Mutating an antibody Fv against a bacterial AMIN domain-containing protein

The target is a bacterial AMIN domain-containing protein, or possibly one domain of it: MILSATLSLLILISTGQSPPATVSPITFKNETPIPVLVQVKSIFNGQLLRDRPYLIKPGETSPPIQIPGTKSVSISDSKSPRPLVQIPLPQTNEELLIAIVGTEKSMKLELRKPTN

The starting antibody Fv, with VH and VL each numbered sequentially, is: VH: EVQLQESGPSLVKPSQTLSLTCSVTGDSITSNDWSWIRKFPGNKLEYMGYINPNGGTIYHPSLKSRISITRDTSKNQYYLQLNSVTTEDTATYYCARTNSYYWGQGTSVTVSS VL: DIVLTQSPATLSVTPGDSVSLSCRASQSVDLNLHWYQQKSHESPRLLIKYMFLLMSGIPSRFSGSGSGTDFTLSINSVETEDFGMYFCQQNVKKPYTFGGGTKLEIK

Computed backbone of the complex, before any changes:
């Protein structure tokens, strides 16, 4: 019955189920003079997900971080557990390249322009 | 570098149609969303609507009966038409790439008898 | 429509002062709150996207903070080039809306 395969697809669409979500990557570039540890956390389906911390030396860029859910980032000096920055990250389909700028006293996040 | 430039009349009579052109260089009008925004006397900004890469449009509900945003991809231009204008449509009109820092200079339009 | 209420309407300061501009949303906009500057005879300039993220080329004396429905743009040590209008904008719910603006002027 060809009808049952077509009906199964129509039922999925009609129930409002979407395909598995693609997670847009977030990449961090360290433009500060110090090594930093970057850790992204997420709440997804009521569960805390923690990515591993990434050591990013001055001038280096993290791998793309793709973690689902409501995200936040903690950025610390590599030699101290106390975060210098701790902020939520947007939920967006847009790939984000975020520069870590400033000094340990005034560290801020700057959004870099996407490539064409 | 992306650049936008508005052009069109500076004076329009009530009940006429306001027509504006946005000329875009440095990006294709089919690769992003492109908006019209206006600033009224008294510094209030209104997001009028936009055209998406597929040519679909989204309009502010209060303008939906009078507004049309169209494009000509061969000229890399998009357009605003606002029908049946009144003096309350007097504003500076901006074209912009949606949700970005790329804006035109703005063009002042007065609706007056 | 989501109403964005900015206060104060006008803020008169001397260069070197540090200031905070308020924006309140009638309902939560999550992180989709953005800040624009508009100087006389210029188009609006995007300063901060997604509440916290400085746009490239924006001086570090600008910063954003807030949560849910209450948002603040801070300028540490105002410079003469900073005078003008400041608008918040949301793009979470159509129609997208702007706040009424705060005029930052020299005392």
């Amino acid at each position: 019955m060809i009808l049952s395969a077509t009906l199964s697809l129509l039922i999925l669409i009609s129930t409002g189920q979407s395909p598995p979500a693609t997670v847009s990557p977030i990449t961090f570039k360290n433009e500060t003079p110090i090594p930093v540890l970057v850790q992204v956390k997420s709440i997804f389906n009521g569960q805390l997900l923690r990515d591993r911390p990434y050591l990013i030396k001055p001038g280096e860029t993290s791998p793309p971080i793709q973690i689902p859910g409501t995200k936040s980032v903690s950025i610390s000096d590599s030699k101290s557990p106390r975060p210098l920055v701790q902020i939520p990250l947007p939920q967006t389909n847009e790939e984000l390249l975020i520069a870590i700028v400033g000094t340990e006293k005034s560290m801020k996040l700057e959004l870099r322009k996407p490539t064409n | 570098e992306v650049q936008l430039q508005e052009s069109g009349p500076s004076l329009v009579k009530p009940s006429q149609t306001l027509s504006l052109t946005c000329s875009v260089t440095g990006d294709s009008i089919t690769s992003n969303d492109w908006s019209w925004i206006r600033k009224f006397p008294g510094n209030k900004l209104e997001y009028m609507g936009y055209i998406n890469p597929n040519g679909g449009t989204i309009y502010h509900p209060s303008l939906k009966s009078r507004i049309s945003i169209t494009r000509d991809t061969s000229k890399n231009q998009y357009y605003l038409q606002l029908n049946s204008v009144t003096t309350e449509d007097t504003a500076t009109y901006y074209c912009a790439r949606t949700n970005s820092y790329y804006w035109g200079q703005g063009t002042s339009v007065t609706v007056s008898s | 429509d989501i109403v964005l209420t900015q206060s104060p309407a006008t803020l008169s300061v001397t260069p070197g002062d540090s200031v905070s501009l308020s924006c309140r949303a009638s309902q939560s906009v999550d992180l989709n709150l953005h800040w624009y500057q508009q100087k006389s005879h210029e188009s609006p300039r995007l300063l901060i996207k997604y509440m916290f993220l400085l746009m490239s080329g924006i001086p570090s004396r600008f910063s954003g903070s807030g949560s849910g429905t209450d948002f603040t743009l801070s300028i540490n040590s105002v410079e003469t080039e900073d005078f003008g209008m400041y608008f918040c904008q949301q793009n979470v719910k159509k129609p997208y809306t702007f706040g009424g603006g705060t005029k930052l002027e020299i005392k």

Every structure and every effect on binding described here is a computer prediction, and none has been measured.

What happens when VH Y101Q replaces an aromatic ring in CDR-H3 with an amide?

Prediction: The mutant scores below the starting design, which remains the incumbent, the best design so far. VH Y101 lies against target K113 and hydrogen bonds to it. With glutamine, the complex cannot be placed reliably. An amide can still form hydrogen bonds, so the missing ring may be what matters.

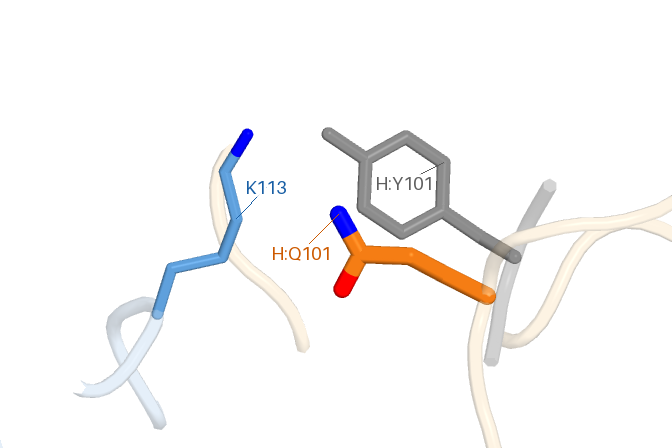
VH Y101Q beside target K113, with the old side chain in gray, the new one in orange and the target in blue. These views use one predicted model apiece and draw its polar contacts as dashes; only those that persist from model to model count as bonds in the text.

How does CDR-L2 take two aromatic exchanges, VL Y50F+F52W?

Prediction: The modelled interface deteriorates. VL Y50 rests on target P90 and hydrogen bonds to target T92 and E94, while VL F52 covers target I87 and P88. Phenylalanine lacks the bonding hydroxyl and tryptophan needs more room, but the mutant's pose is uncertain and neither mutation can be singled out.

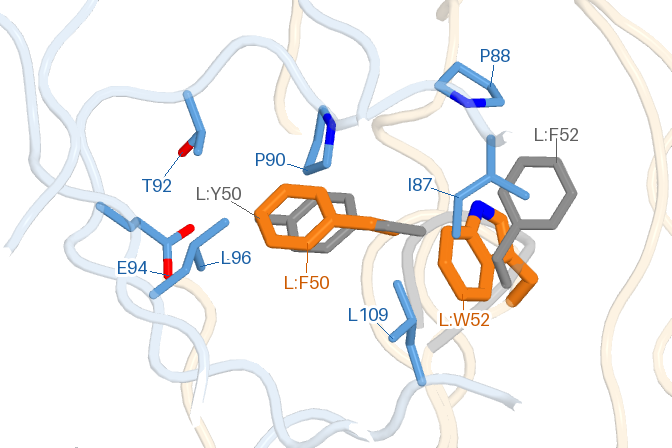
VL Y50F+F52W with target residues including I87, P88, P90, T92 and E94.

What about VL L53F+S56N, further along the same loop?

Prediction: This pair scores far below the incumbent. VL L53 nestles among target I98, L109 and L111, whereas VL S56 only grazes target E110, L111 and R112. A rigid ring might fit that hydrophobic patch poorly, but no dependable pose emerges, and either mutation could be responsible.

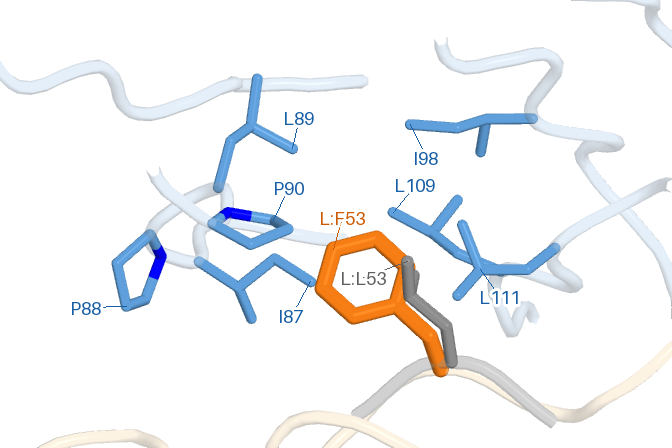
VL L53F with target residues including I98, L109 and L111.

What does reversing a framework charge with VL K49E do?

Prediction: Modelled binding is greatly reduced. Although outside the CDRs, VL K49 forms a salt bridge with target E94 and lies against target L111. The mutant has no well-defined placement, but glutamate would presumably turn that attraction into repulsion between two acids.

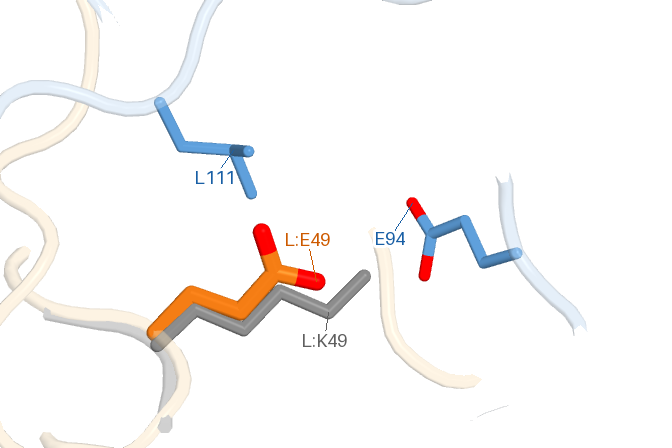
VL K49E laid onto the incumbent's pose, beside target E94 and L111.

Suppose VL L53N puts a polar side chain of similar size in place of leucine. What follows?

Prediction: The mutation is expected to be very harmful, and it leaves the pose unresolved. The leucine's partners, target I98, L109 and L111, have nonpolar side chains. An amide buried among them would probably give up its bonds to water and receive little in return.

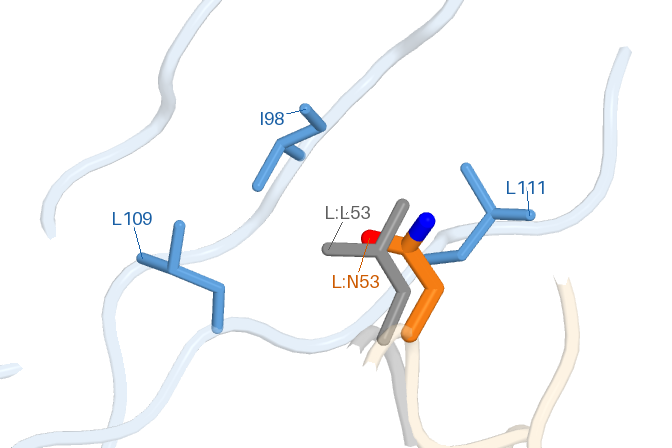
VL L53N laid onto the incumbent's pose, facing target I98, L109 and L111.

How does VL Y50K+L54F fare, removing one ring and adding another?

Prediction: The modelled interface deteriorates sharply. Lysine is unlikely to reproduce the way VL Y50 meets target P90, T92 and E94. VL L54 touches target E110 and pairs its backbone with those of target L109 and L111, bonds that phenylalanine could in principle keep. The mutant's contacts are uncertain, and the two effects cannot be separated.

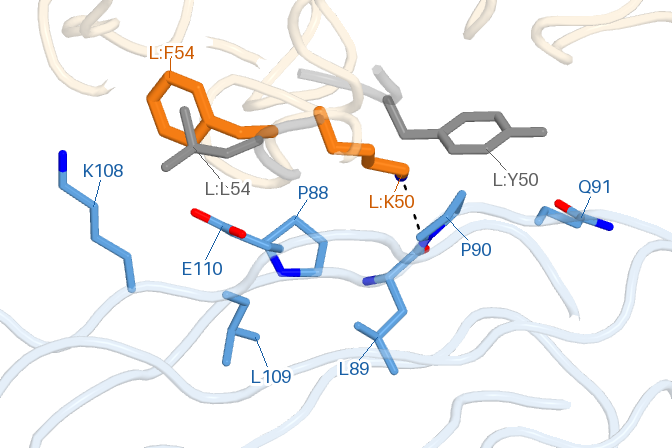
VL Y50K+L54F near target P88 to Q91 and K108 to E110.

What if VL L31F+F52V enlarges a side chain in CDR-L1 and shrinks one in CDR-L2?

Prediction: The mutant falls far below the incumbent. VL L31 lies along target P88, L89 and P90, next to where VL F52 meets target I87 and P88. Both replacements are hydrophobic, which suggests that shape matters here too, though there is no trustworthy pose to show a clash or a gap.

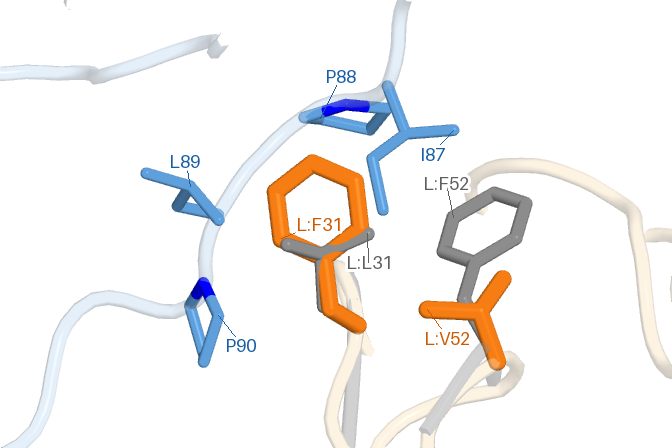
VL L31F+F52V laid onto the incumbent's pose, along target I87 to P90.

What comes of VL Y50R, which brings a positive charge near target E94?

Prediction: Computed binding is much reduced. A salt bridge is conceivable, yet the mutant settles into no reliable arrangement. Every mutant lacking VL Y50 has lost ground, and this one isolates the position. The likely reason is that tyrosine supplies both a ring for target P90 and a hydroxyl for target T92 and E94.

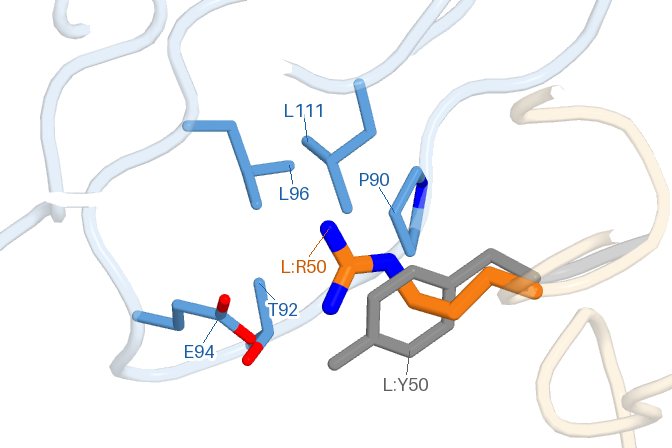
VL Y50R laid onto the incumbent's pose, with target residues including P90, T92 and E94.

What does VL S56N do by itself?

Prediction: It is computed to be very harmful. The serine's light contact with target E110, L111 and R112 does not explain so large an effect, and the mutant's pose is in doubt. The result does show that the earlier loss with VL L53F+S56N cannot simply be blamed on phenylalanine.

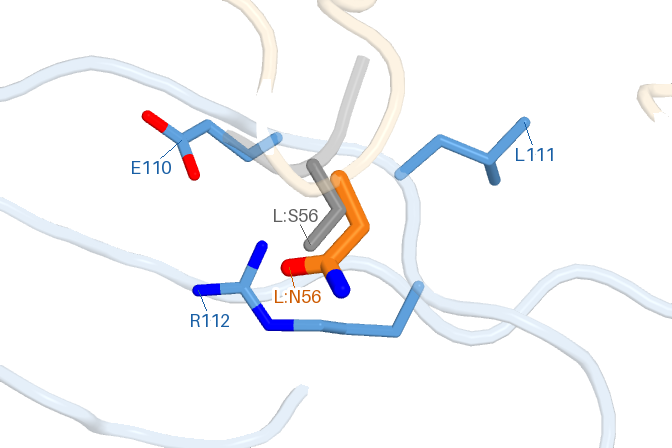
VL S56N beside target E110, L111 and R112.

And what about an acid at that position, VL S56E?

Prediction: Modelled binding is essentially unchanged, so the incumbent keeps its serine. Glutamate leans on target R112, which serine only brushes, but the added contact brings no clear benefit. Since glutamate is larger than asparagine, bulk alone seems not to explain the response to VL S56N.

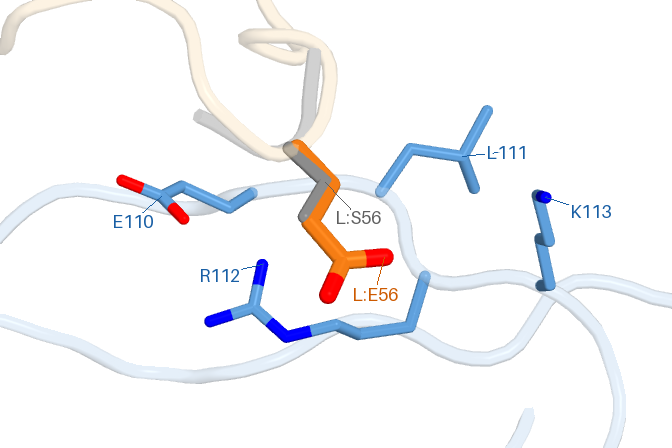
VL S56E alongside target E110 to K113.

Back in CDR-H3, what is the effect of VH N99D+Y101W?

Prediction: The modelled interface improves, and this mutant becomes the incumbent. Where VH Y101 engages only target K113, tryptophan gives up the hydrogen bond and spreads across target L111, R112, K113 and P114. VH N99 has no steady contact, and aspartate just skims target P114. The broader ring is a plausible source of the gain, but neither mutation is tested alone. Both are carried forward.

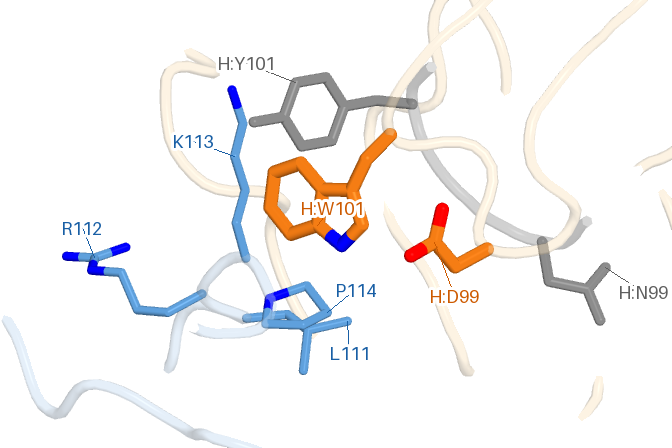
VH N99D+Y101W near target L111 to P114, with the old binder laid onto the new pose.

On this background, what does adding a hydroxyl through VL F52Y do?

Prediction: Computed binding is greatly improved, making this the new incumbent. The phenylalanine contacts target I87 and P88, while tyrosine contacts target I87 and L109 and hydrogen bonds to the backbone of target P88. That bond probably anchors the ring at little cost in bulk.

Neighbouring contacts shift as well. VL L53 now reaches target E110, while the backbone hydrogen bonds from VL L54 to target L109 and from VL S60 to target K108 disappear. A design can therefore score higher even as it gives up some hydrogen bonds.

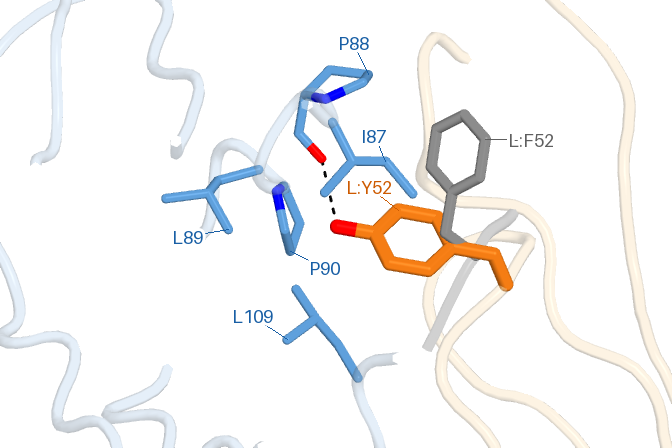
VL F52Y with target I87 to P90 and L109.

How does VL M55I fare, exchanging a flexible hydrophobic side chain for a branched one?

Prediction: It scores above the incumbent and takes its place. Both residues sit against target L111, so the direct contacts explain little, although the stiffer isoleucine may steady the loop. A close approach between two negative charges, VH D99 and target E94, also goes away, which could contribute.

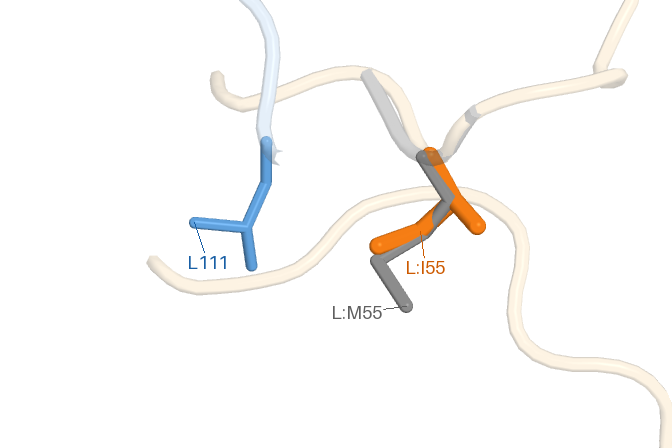
VL M55I next to target L111.

What happens when VL Y52N offers a smaller hydrogen-bonding side chain?

Prediction: Expected binding is reduced, and tyrosine stays. Asparagine hardly reaches target I87 and L109 and makes no bond to target P88, suggesting that it is too short for this site. VL L53 also loses contact with target I98 and E110, and VH D99 again approaches target E94. A new salt bridge from VH E1 to target K113 and a hydrogen bond from VH W101 to target E94 do not make up the difference.

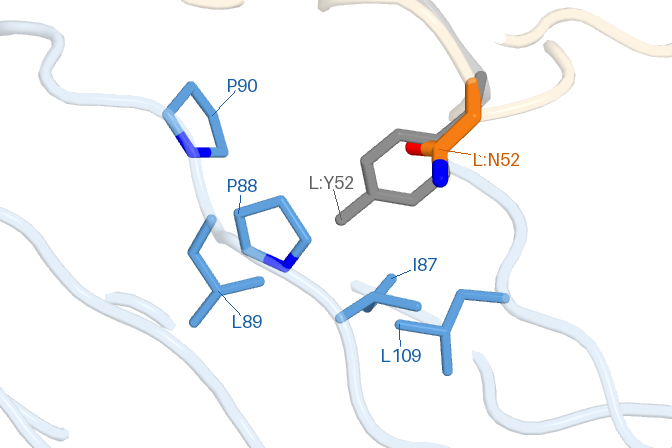
VL Y52N with target I87 to P90 and L109.

What does VL L54H do at a position that bonds through its backbone?

Prediction: The mutant scores below the incumbent and is set aside. Histidine keeps the backbone hydrogen bond with target L111, but both it and VL L53 fail to pack against target E110 as the incumbent's leucines do. VL S56 gains contact with target R112, and VH E1 forms a salt bridge with target K113. The lost packing apparently outweighs these gains.

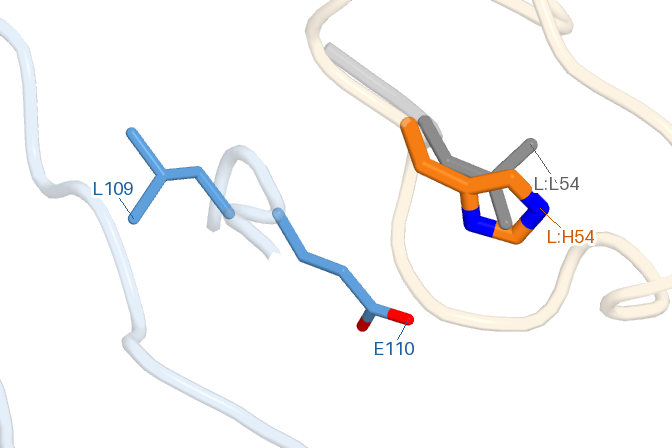
VL L54H beside target L109 and E110.

The best design overall carries VH N99D+Y101W and VL F52Y+M55I. It scores far above the starting design, and its interface is predicted with confidence. Its sequence is: VH: EVQLQESGPSLVKPSQTLSLTCSVTGDSITSNDWSWIRKFPGNKLEYMGYINPNGGTIYHPSLKSRISITRDTSKNQYYLQLNSVTTEDTATYYCARTDSWYWGQGTSVTVSS VL: DIVLTQSPATLSVTPGDSVSLSCRASQSVDLNLHWYQQKSHESPRLLIKYMYLLISGIPSRFSGSGSGTDFTLSINSVETEDFGMYFCQQNVKKPYTFGGGTKLEIK

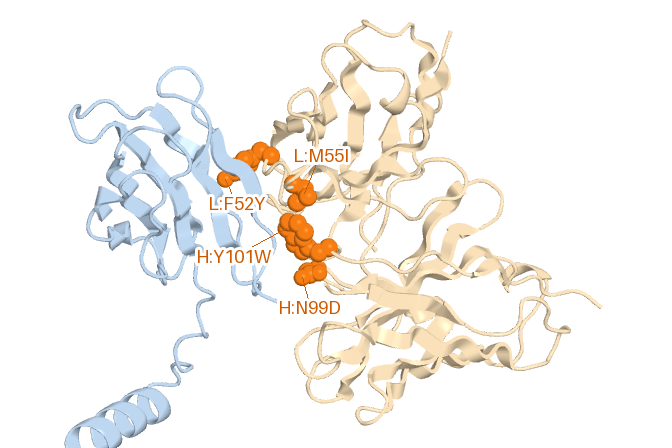
The whole final complex, with the target in pale blue, the binder in pale orange and the side chains that differ from the start as orange spheres.

What, then, does this target want from a binder? The predictions favor an interface built around CDR-L2. Aliphatic side chains suit its middle: VL L53 against target I98, L109 and L111, VL L54 against target E110, and VL I55 against target L111, with the backbones of VL L54 and S56 bonding to that same target leucine. Tyrosine suits VL 50 and 52, where a ring packs and a hydroxyl can bond, the former to target T92 and E94 and the latter to the backbone of target P88.

Around this core, the predictions favor a positive VL K49 opposite target E94 and retain VL L31 along target P88 to P90. They also favor a broad aromatic at VH 101, tested together with VH D99, covering target L111 to P114, while VH Y102 rests on target K113.

They argue against an acid at VL 49, a basic residue at VL 50, asparagine at VL 52, 53 or 56, histidine at VL 54 and glutamine at VH 101. New polar contacts elsewhere do not appear to repay the loss of close packing in CDR-L2.